The binder covered a largely helical surface of the quinol monooxygenase YgiN from Mucilaginibacter. Two helical stretches and their adjoining loops presented small alanines and aromatic tyrosines, along with a charged patch of glutamate and lysine.

Target sequence: MNSKIKLIANIDILPGFEEEVKNAMVAMAMETRKETGCELFLVNTREDSPQMIVNYEVYQNQEAFELHKTYAYAATFFDYVKGKIKDDKIEVVYLTGLSS

The starting antibody Fv: VH: EVQLQQSGPELVQPGASVKISCKTSGYLFKFFATHWVKQSHGKSLEWIGGIVPVIDKISYKQSFKDKATLTVDKSSSTAYMELNSLTSEDSAVYYCATQSFDYWGQGTLVTVSA VL: DILLTQSPAILSVSPGERVSFSCRASQSVKDLLHWFQQRINGSPRLLIEYATKLASGIPSRFSGSGSGTDFTLTINSVESEDIADYYCQQSLGWTATFGSGTKLEIK

Backbone model:
């Protein structure tokens, strides 16, 4: 019932905006890690496609993930990256854990 | 190391303006709110407003909307607050603080002479 | 506008006692309620964020509880260095509000 939420967030950065979006995501990660409900927030890019941000995120439950999306610093990130990422979208892929 | 260094104390006459600076270092200044807080002698903390540089978002407590003006200089990672039309009620210590209020400046004493 | 009511205004305790500070919000602030300590002549210091999470470098004798509208800061065993004013603060949305504060005194 109260399973942790594990996910991958994928962001395809548009050409010319790599530094801006990467820096904005690092800033958001610093605040997100302070959330009581955030257990893990790892920010990465793909080595073969450095414009692709790949986050691995773990939240205590669905409510914690929904709260994360409503905080002011998250709103700052989403506002700032509009027009700088493909389709103005963050792809979220939910994961099922196979090990602890 | 995160640091917020405020400008020194001000002694000013009624009706004047004062501009307080808050020079920051050690973090990604432009992506975070810088908050300003007033504390009159012996009184509680009062939030004045906050400014987020990268999205040009400025928020004020309603009672300070005509009193305070918040600006930033991104190139020097410095936040500013200007207080206008000073009266004795504006005599206080003024603090700047980071987005989550986990780091604070040392405070700037403003004294409005009678 | 969200009001934060702190009670009592003054707490007087002996060293080693357990003490609790109350903060009530006029409307739900979810988990966006934070606690600060301010010693005489000092800047405020963050103690608890997100209602319950101990801030970096803060002793484990401090703890926070509550959600929504009713919140509590607790010091399990008061030490002389804990003499200070204590404030709650909410950060829902783009604004912030501080409570009126509770002064902690040692008898």

Every structure and binding outcome described here was computed, and none was measured. Numbering runs sequentially along each chain, with binder residues marked VH or VL and unmarked residues belonging to the target. Each variant was compared with its parent, the best design up to that point.

In the starting model, CDR-H1 lay along the target helix bearing Ala27 and Glu31, CDR-H2 met Tyr80 and its neighbours, and CDR-H3 reached Lys34. The VL loops covered the region from Arg33 to Thr36 and the surface around Tyr71.

The predicted outcome of VH Ser100Tyr was a large loss of binding. In the parent, this CDR-H3 serine formed a hydrogen bond with Lys34, whereas the variant could not be placed reliably on the target. Tyrosine also has a hydroxyl, but carries it at the far end of a ring that was probably too bulky for this site. The serine was kept.

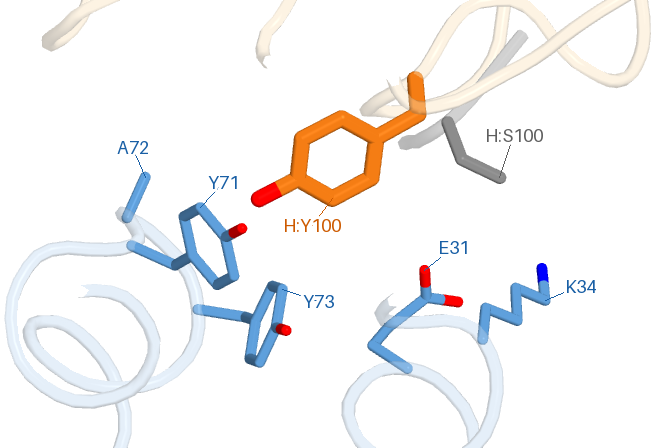
VH Ser100Tyr is shown with the old side chain in gray, the new one in orange, and target Glu31, Lys34, Tyr71, Ala72 and Tyr73 in blue. In every panel, a dashed line is a polar contact in that particular model; some don't hold up in repeat predictions, and the text doesn't count them.

With VH Phe32Tyr swapped in, the Fv ended up a stronger predicted binder. The CDR-H1 phenylalanine had rested against Ala27 and Glu31. Tyrosine preserved both contacts and added a hydrogen bond to the backbone of Ala27, while VH Gln99 came into contact with Glu31. The gain plausibly came from giving a well-placed ring a polar anchor. This variant became the parent.

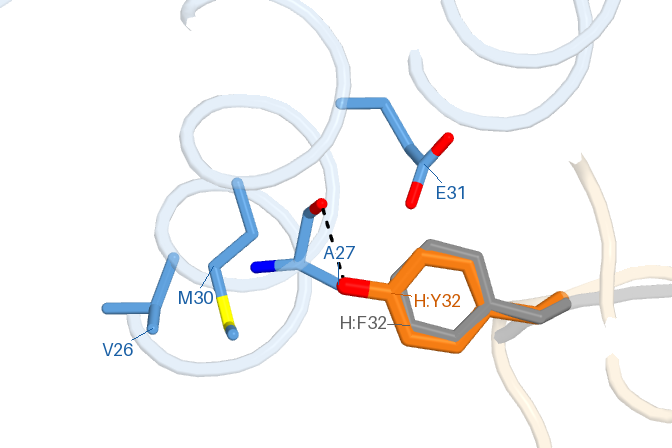
VH Phe32Tyr is shown beside target Val26, Ala27, Met30 and Glu31.

The binder was altered by VH Phe31Arg, and its modelled grip was greatly loosened. This CDR-H1 phenylalanine had lain against Asn23, Ala24, Ala27 and Tyr80, bridging the two helical stretches. With arginine, no dependable binding arrangement emerged. A flexible, charged side chain was presumably a poor match for a mostly nonpolar patch, and the substitution was discarded.

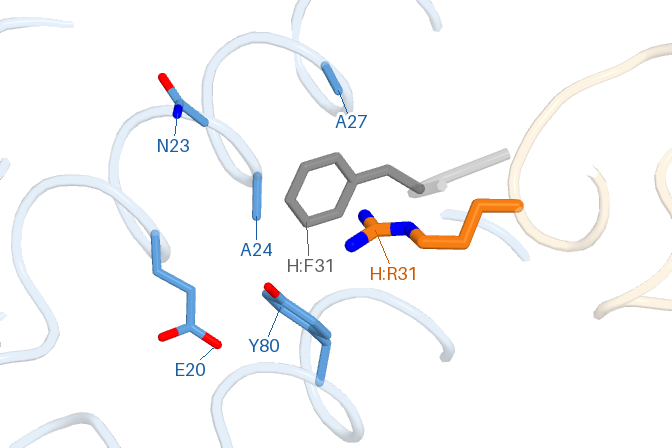
VH Phe31Arg is shown with target Glu20, Asn23, Ala24, Ala27 and Tyr80.

The computed result of VH Ser100Thr was a loss of binding. Threonine maintained the hydrogen bond to Lys34, but VH Gln99 lost its contact with Glu31, and VL Glu49 its contact with Lys34. The extra methyl group may have disturbed the neighbouring side chains, a cost that can arise even when a substitution preserves its own interaction. The parent was retained.

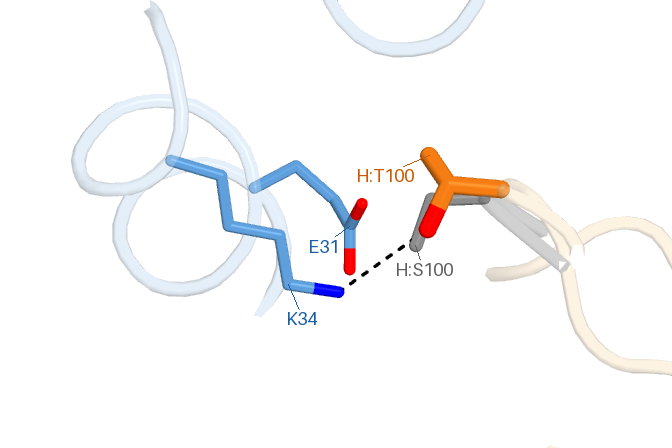
VH Ser100Thr is shown next to target Glu31 and Lys34.

Introducing VH Phe31Ile left a far weaker binder in the prediction. The ring that had spanned Asn23, Ala24, Ala27 and Tyr80 was gone, and the Fv had no well-defined position on the target. Since isoleucine is also nonpolar, hydrophobicity alone appeared insufficient, and the site probably required the reach and flat face of the ring. Phenylalanine stayed.

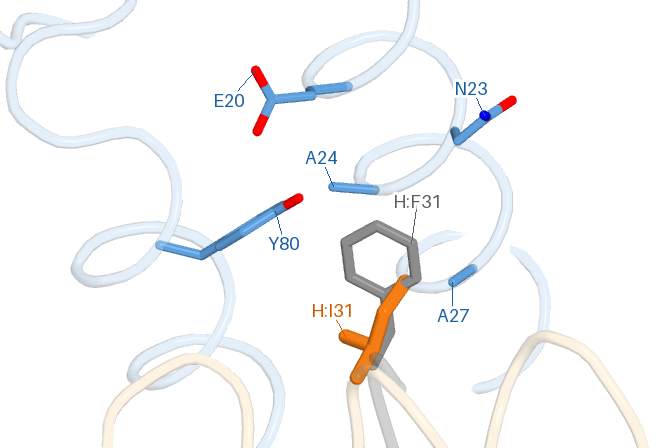
VH Phe31Ile is shown among target Glu20, Asn23, Ala24, Ala27 and Tyr80.

When the binder was altered by VL Trp94Tyr, its predicted grip stayed much as it was. The CDR-L3 tryptophan had leaned on Ala72 and Ala75. Tyrosine still touched Ala72 and formed hydrogen bonds to the backbones of Ala72 and Thr76 and to the Thr76 side chain. These bonds may have been offset by the loss of the Ala75 contact and of that between VH Gln99 and Glu31. The parent was unchanged.

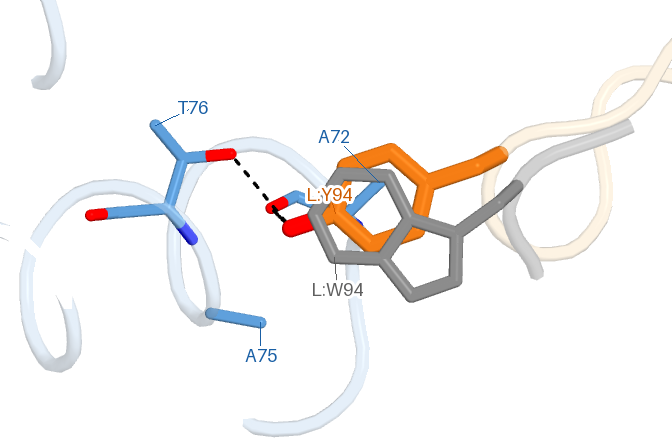
VL Trp94Tyr is shown with target Ala72, Ala75 and Thr76.

The outcome of combining VH Gln99Glu, VH Ser100Thr and VL Trp94Tyr was no real change in predicted binding. In CDR-H3, VH Glu99 gave up the glutamine's contact with Glu31 and only grazed Ala72 and Tyr73, while VH Thr100 brushed Glu31 and Lys34 without the serine's hydrogen bond. VL Glu49 also parted from Lys34. VL Tyr94 again made its hydrogen bonds to Ala72 and Thr76, so gains and losses may have cancelled. The combination was not adopted.

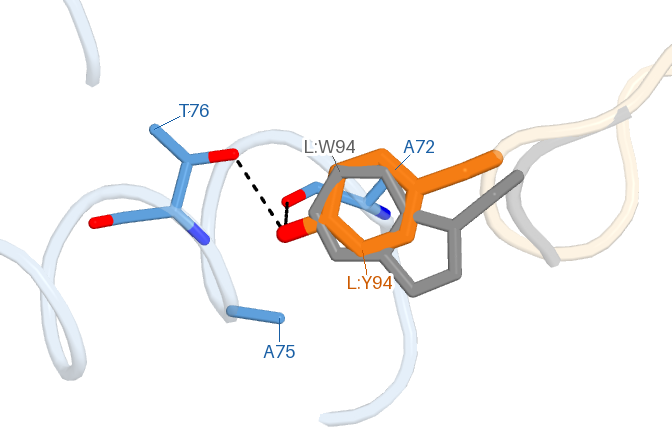
VL Trp94Tyr, one of the combined substitutions, is shown with target Ala72, Ala75 and Thr76.

With VH Ile55His, VL Glu49Asp and VL Lys53Thr swapped in together, the Fv was predicted to be a much weaker binder. In the parent, VH Ile55 of CDR-H2 had nestled against Thr76, Asp79 and Tyr80, and the framework residue VL Glu49 against Lys34. VL Lys53 of CDR-L2 had hydrogen-bonded to the backbones of Arg33 and Lys34 and touched Lys34 and Thr36. The variant sat differently on the target, and none of the new residues held a consistent contact. The loss could not be assigned to any one substitution, and all were dropped.

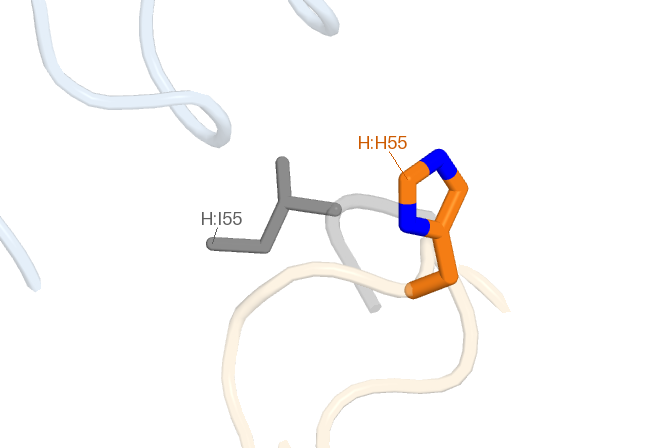
VH Ile55His is shown with the old binder laid onto the new pose and no target residue near enough to draw.

Altering the binder by VH Ser100Pro sharply loosened its computed grip. Proline has no hydroxyl with which to bond to Lys34, and it made only glancing contact with that residue and Glu31. VH Gln99 separated from Glu31, VL Glu49 separated from Lys34, and VL Tyr50 lost its backbone hydrogen bond with Thr36. Such scattered losses suggested that the rigid ring had distorted CDR-H3 and shifted the Fv. Serine was again kept.

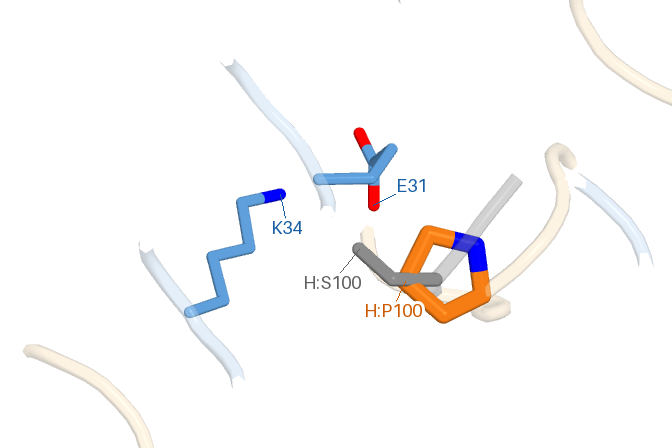
VH Ser100Pro is shown beside target Glu31 and Lys34.

The predicted outcome of VL Glu49Leu was a gain in binding. Leucine lay against Lys34, as the framework glutamate had, and VH Ser100 acquired a hydrogen bond to Glu31. Although glutamate might seem the natural partner for lysine, the modelled salt bridge to Lys34 came from VH Asp102. Leucine may have suited the hydrocarbon stem of the lysine better, while avoiding the burial of another charge. This variant became the parent.

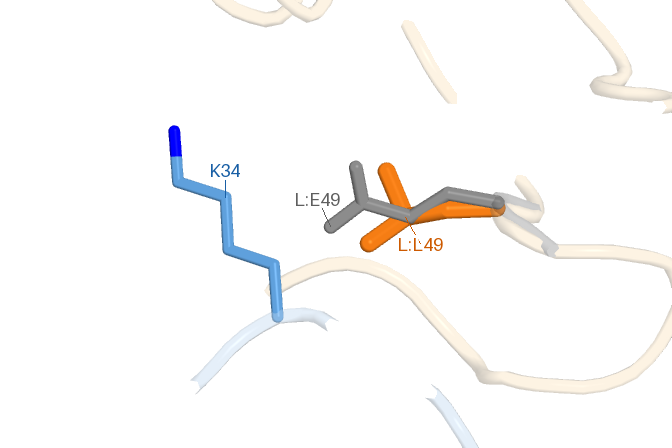
VL Glu49Leu is shown with target Lys34.

Swapping VH Phe31Arg into this new parent gave a far weaker predicted binder. Once more the ring's contacts with Asn23, Ala24, Ala27 and Tyr80 gave way to a complex that could not be modelled with confidence. The improvement near Lys34 had apparently not reduced the dependence on this phenylalanine, which was retained.

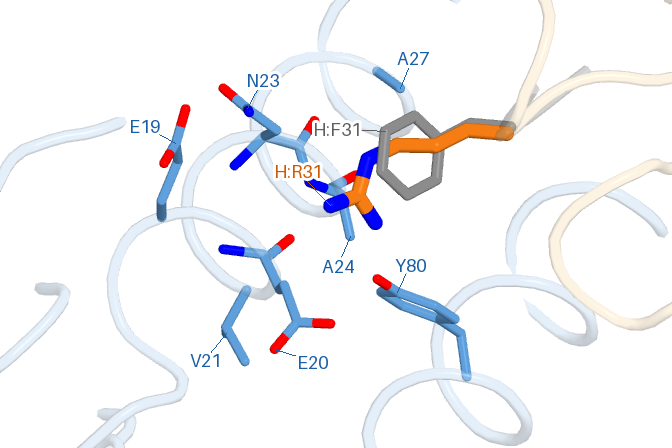
VH Phe31Arg is shown with the variant laid onto the earlier design's pose, near target residues including Asn23, Ala24, Ala27 and Tyr80.

The same parent was altered by VL Trp94Tyr, and its modelled grip was essentially unchanged. Tyrosine again traded the Ala75 contact for hydrogen bonds to Ala72 and Thr76, this time without losses elsewhere. Interface hydrogen bonds replace bonds to water, which may explain why they offered no clear advantage over the larger ring. Tryptophan remained in the parent.

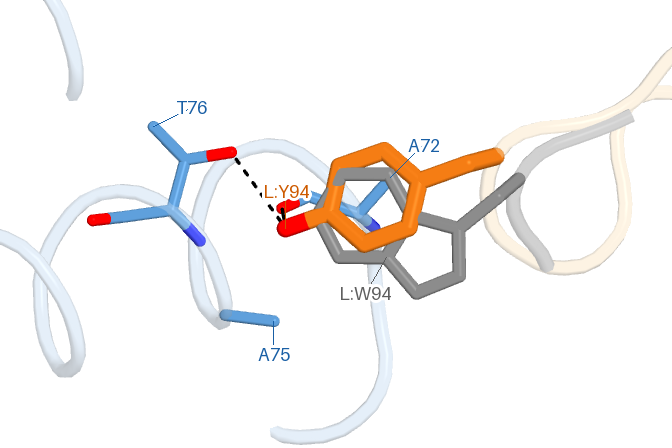
VL Trp94Tyr is shown against target Ala72, Ala75 and Thr76.

The result of VL Thr52Ser was no appreciable change in computed binding. The CDR-L2 threonine had formed a hydrogen bond with Thr36, which serine scarcely reached, but VL Tyr50 gained a contact with that same target residue. Either the bond contributed little or the new contact made up for it. The substitution was not carried forward.

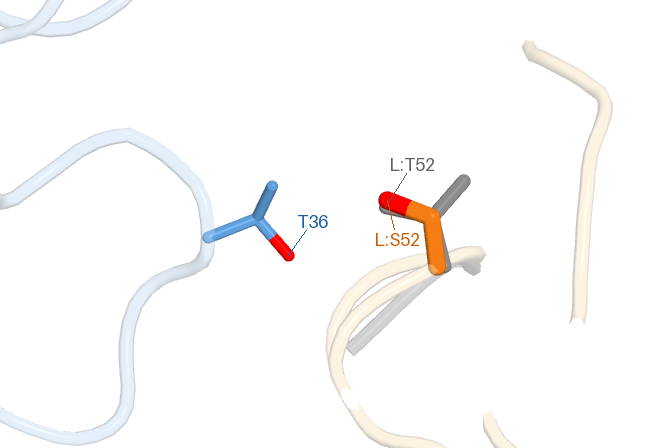
VL Thr52Ser is shown next to target Thr36.

With VH Gln99Glu, VH Ser100Thr and VL Trp94Tyr swapped into the current parent, the Fv was expected to bind about as well as before. This time VH Glu99 stayed against Glu31, and VH Thr100 hydrogen-bonded to both Glu31 and Lys34. VL Tyr94 made its usual bonds to Ala72 and Thr76. The contacts did not explain why this fuller polar network brought no benefit, and the parent was kept.

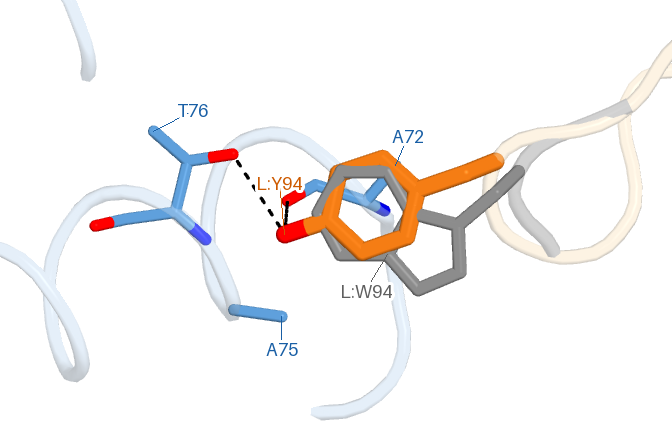
VL Trp94Tyr is shown within the combined variant, beside target Ala72, Ala75 and Thr76.

The binder was altered by VH Gln99Glu, VL Leu32Asn and VL Trp94Tyr, and its predicted grip was thereby tightened. VH Glu99 preserved the contact with Glu31. In CDR-L1, VL Asn32 only skimmed Tyr71, against which the leucine had rested, while neighbouring VL Asp31 gained a contact with Leu67. VL Tyr94 touched Ala72 but no longer Ala75, and bonded to the backbone and side chain of Thr76.

Unlike the preceding combination, this one both retained VH Ser100 and introduced VL Asn32, so the comparison isolated neither. A small resettling of the VL loops may have helped, but the gain could be credited only to the set. All three substitutions passed into the new parent.

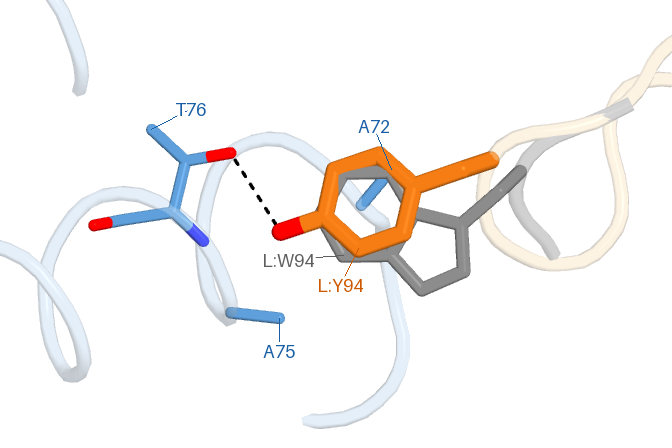
VL Trp94Tyr, one substitution of this set, is shown with target Ala72, Ala75 and Thr76.

The modelled outcome of VH Val52Ala was a large loss of binding. This CDR-H2 valine had made only marginal contact with Thr76. Alanine made no lasting contact, and VH Leu28 in CDR-H1 came away from Ala27. These small changes hardly accounted for so large an effect, although the valine may have braced the VH loops from within. The substitution was rejected.

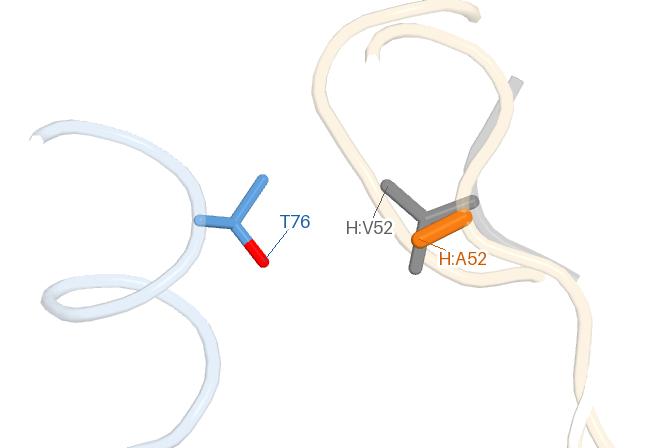
VH Val52Ala is shown near target Thr76.

Swapping in VL Gly93Ser left an Fv predicted to bind much like its parent. Glycine and serine alike lay at the fringe of the interface, just within reach of Ala72. This CDR-L3 position seemed to accept a small side chain without gaining anything from it, and glycine was kept.

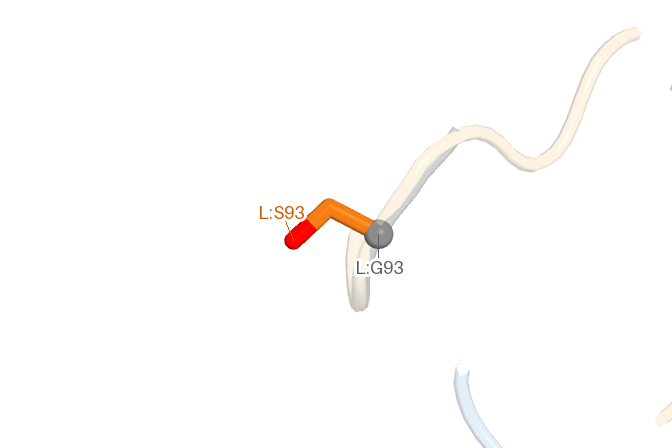
VL Gly93Ser is shown with no target residue close enough to draw.

The best design overall carried VH Phe32Tyr and VH Gln99Glu together with VL Leu32Asn, VL Glu49Leu and VL Trp94Tyr. It was predicted to bind far better than the starting Fv.

Its sequence: VH: EVQLQQSGPELVQPGASVKISCKTSGYLFKFYATHWVKQSHGKSLEWIGGIVPVIDKISYKQSFKDKATLTVDKSSSTAYMELNSLTSEDSAVYYCATESFDYWGQGTLVTVSA VL: DILLTQSPAILSVSPGERVSFSCRASQSVKDNLHWFQQRINGSPRLLILYATKLASGIPSRFSGSGSGTDFTLTINSVESEDIADYYCQQSLGYTATFGSGTKLEIK

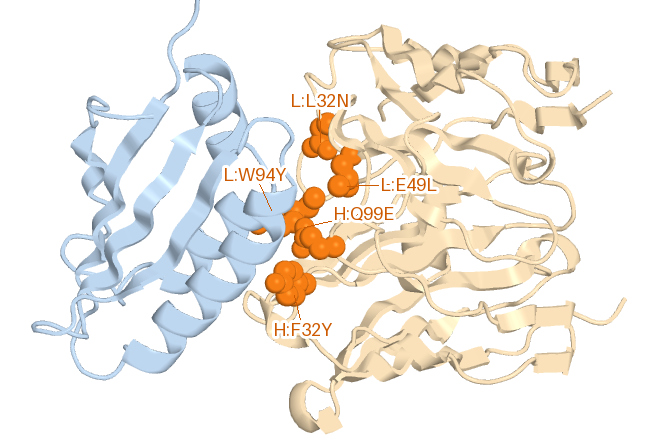
The whole final complex is shown with the target in pale blue, the binder in pale orange, and side chains that differ from the start as orange spheres.

On the nonpolar part of this surface, the predictions favored an aromatic CDR-H1. VH Phe31 bridged the Ala27 helix and Tyr80, and VH Tyr32 combined ring contact with a hydrogen bond to the target backbone. In CDR-H2, VH Val54 and VH Ile55 supplied aliphatic cover for Tyr80, although neither was tested alone, and valine was strongly preferred to alanine at VH position 52.

At the charged patch, the favored arrangement had a small hydroxyl side chain at VH position 100 and leucine in place of glutamate at VL position 49, which in the final model made a backbone hydrogen bond with Thr36. VH Asp102 paired with Lys34, while VL Tyr50 and VL Lys53 held the stretch from Arg33 to Thr36. Near Ala72, either tryptophan or tyrosine served at VL position 94, with tyrosine coming out ahead only in company with VH Glu99 and VL Asn32.

The predictions argued against arginine or isoleucine at VH position 31, and against tyrosine, proline or, less strongly, a lone change to threonine at VH position 100. They also disfavored shortening VH Val52 and combining VH Ile55His with VL Glu49Asp and VL Lys53Thr. Overall, they favored a binder that kept its rings against the Ala27 helix and met Glu31 and Lys34 with compact polar side chains from CDR-H3.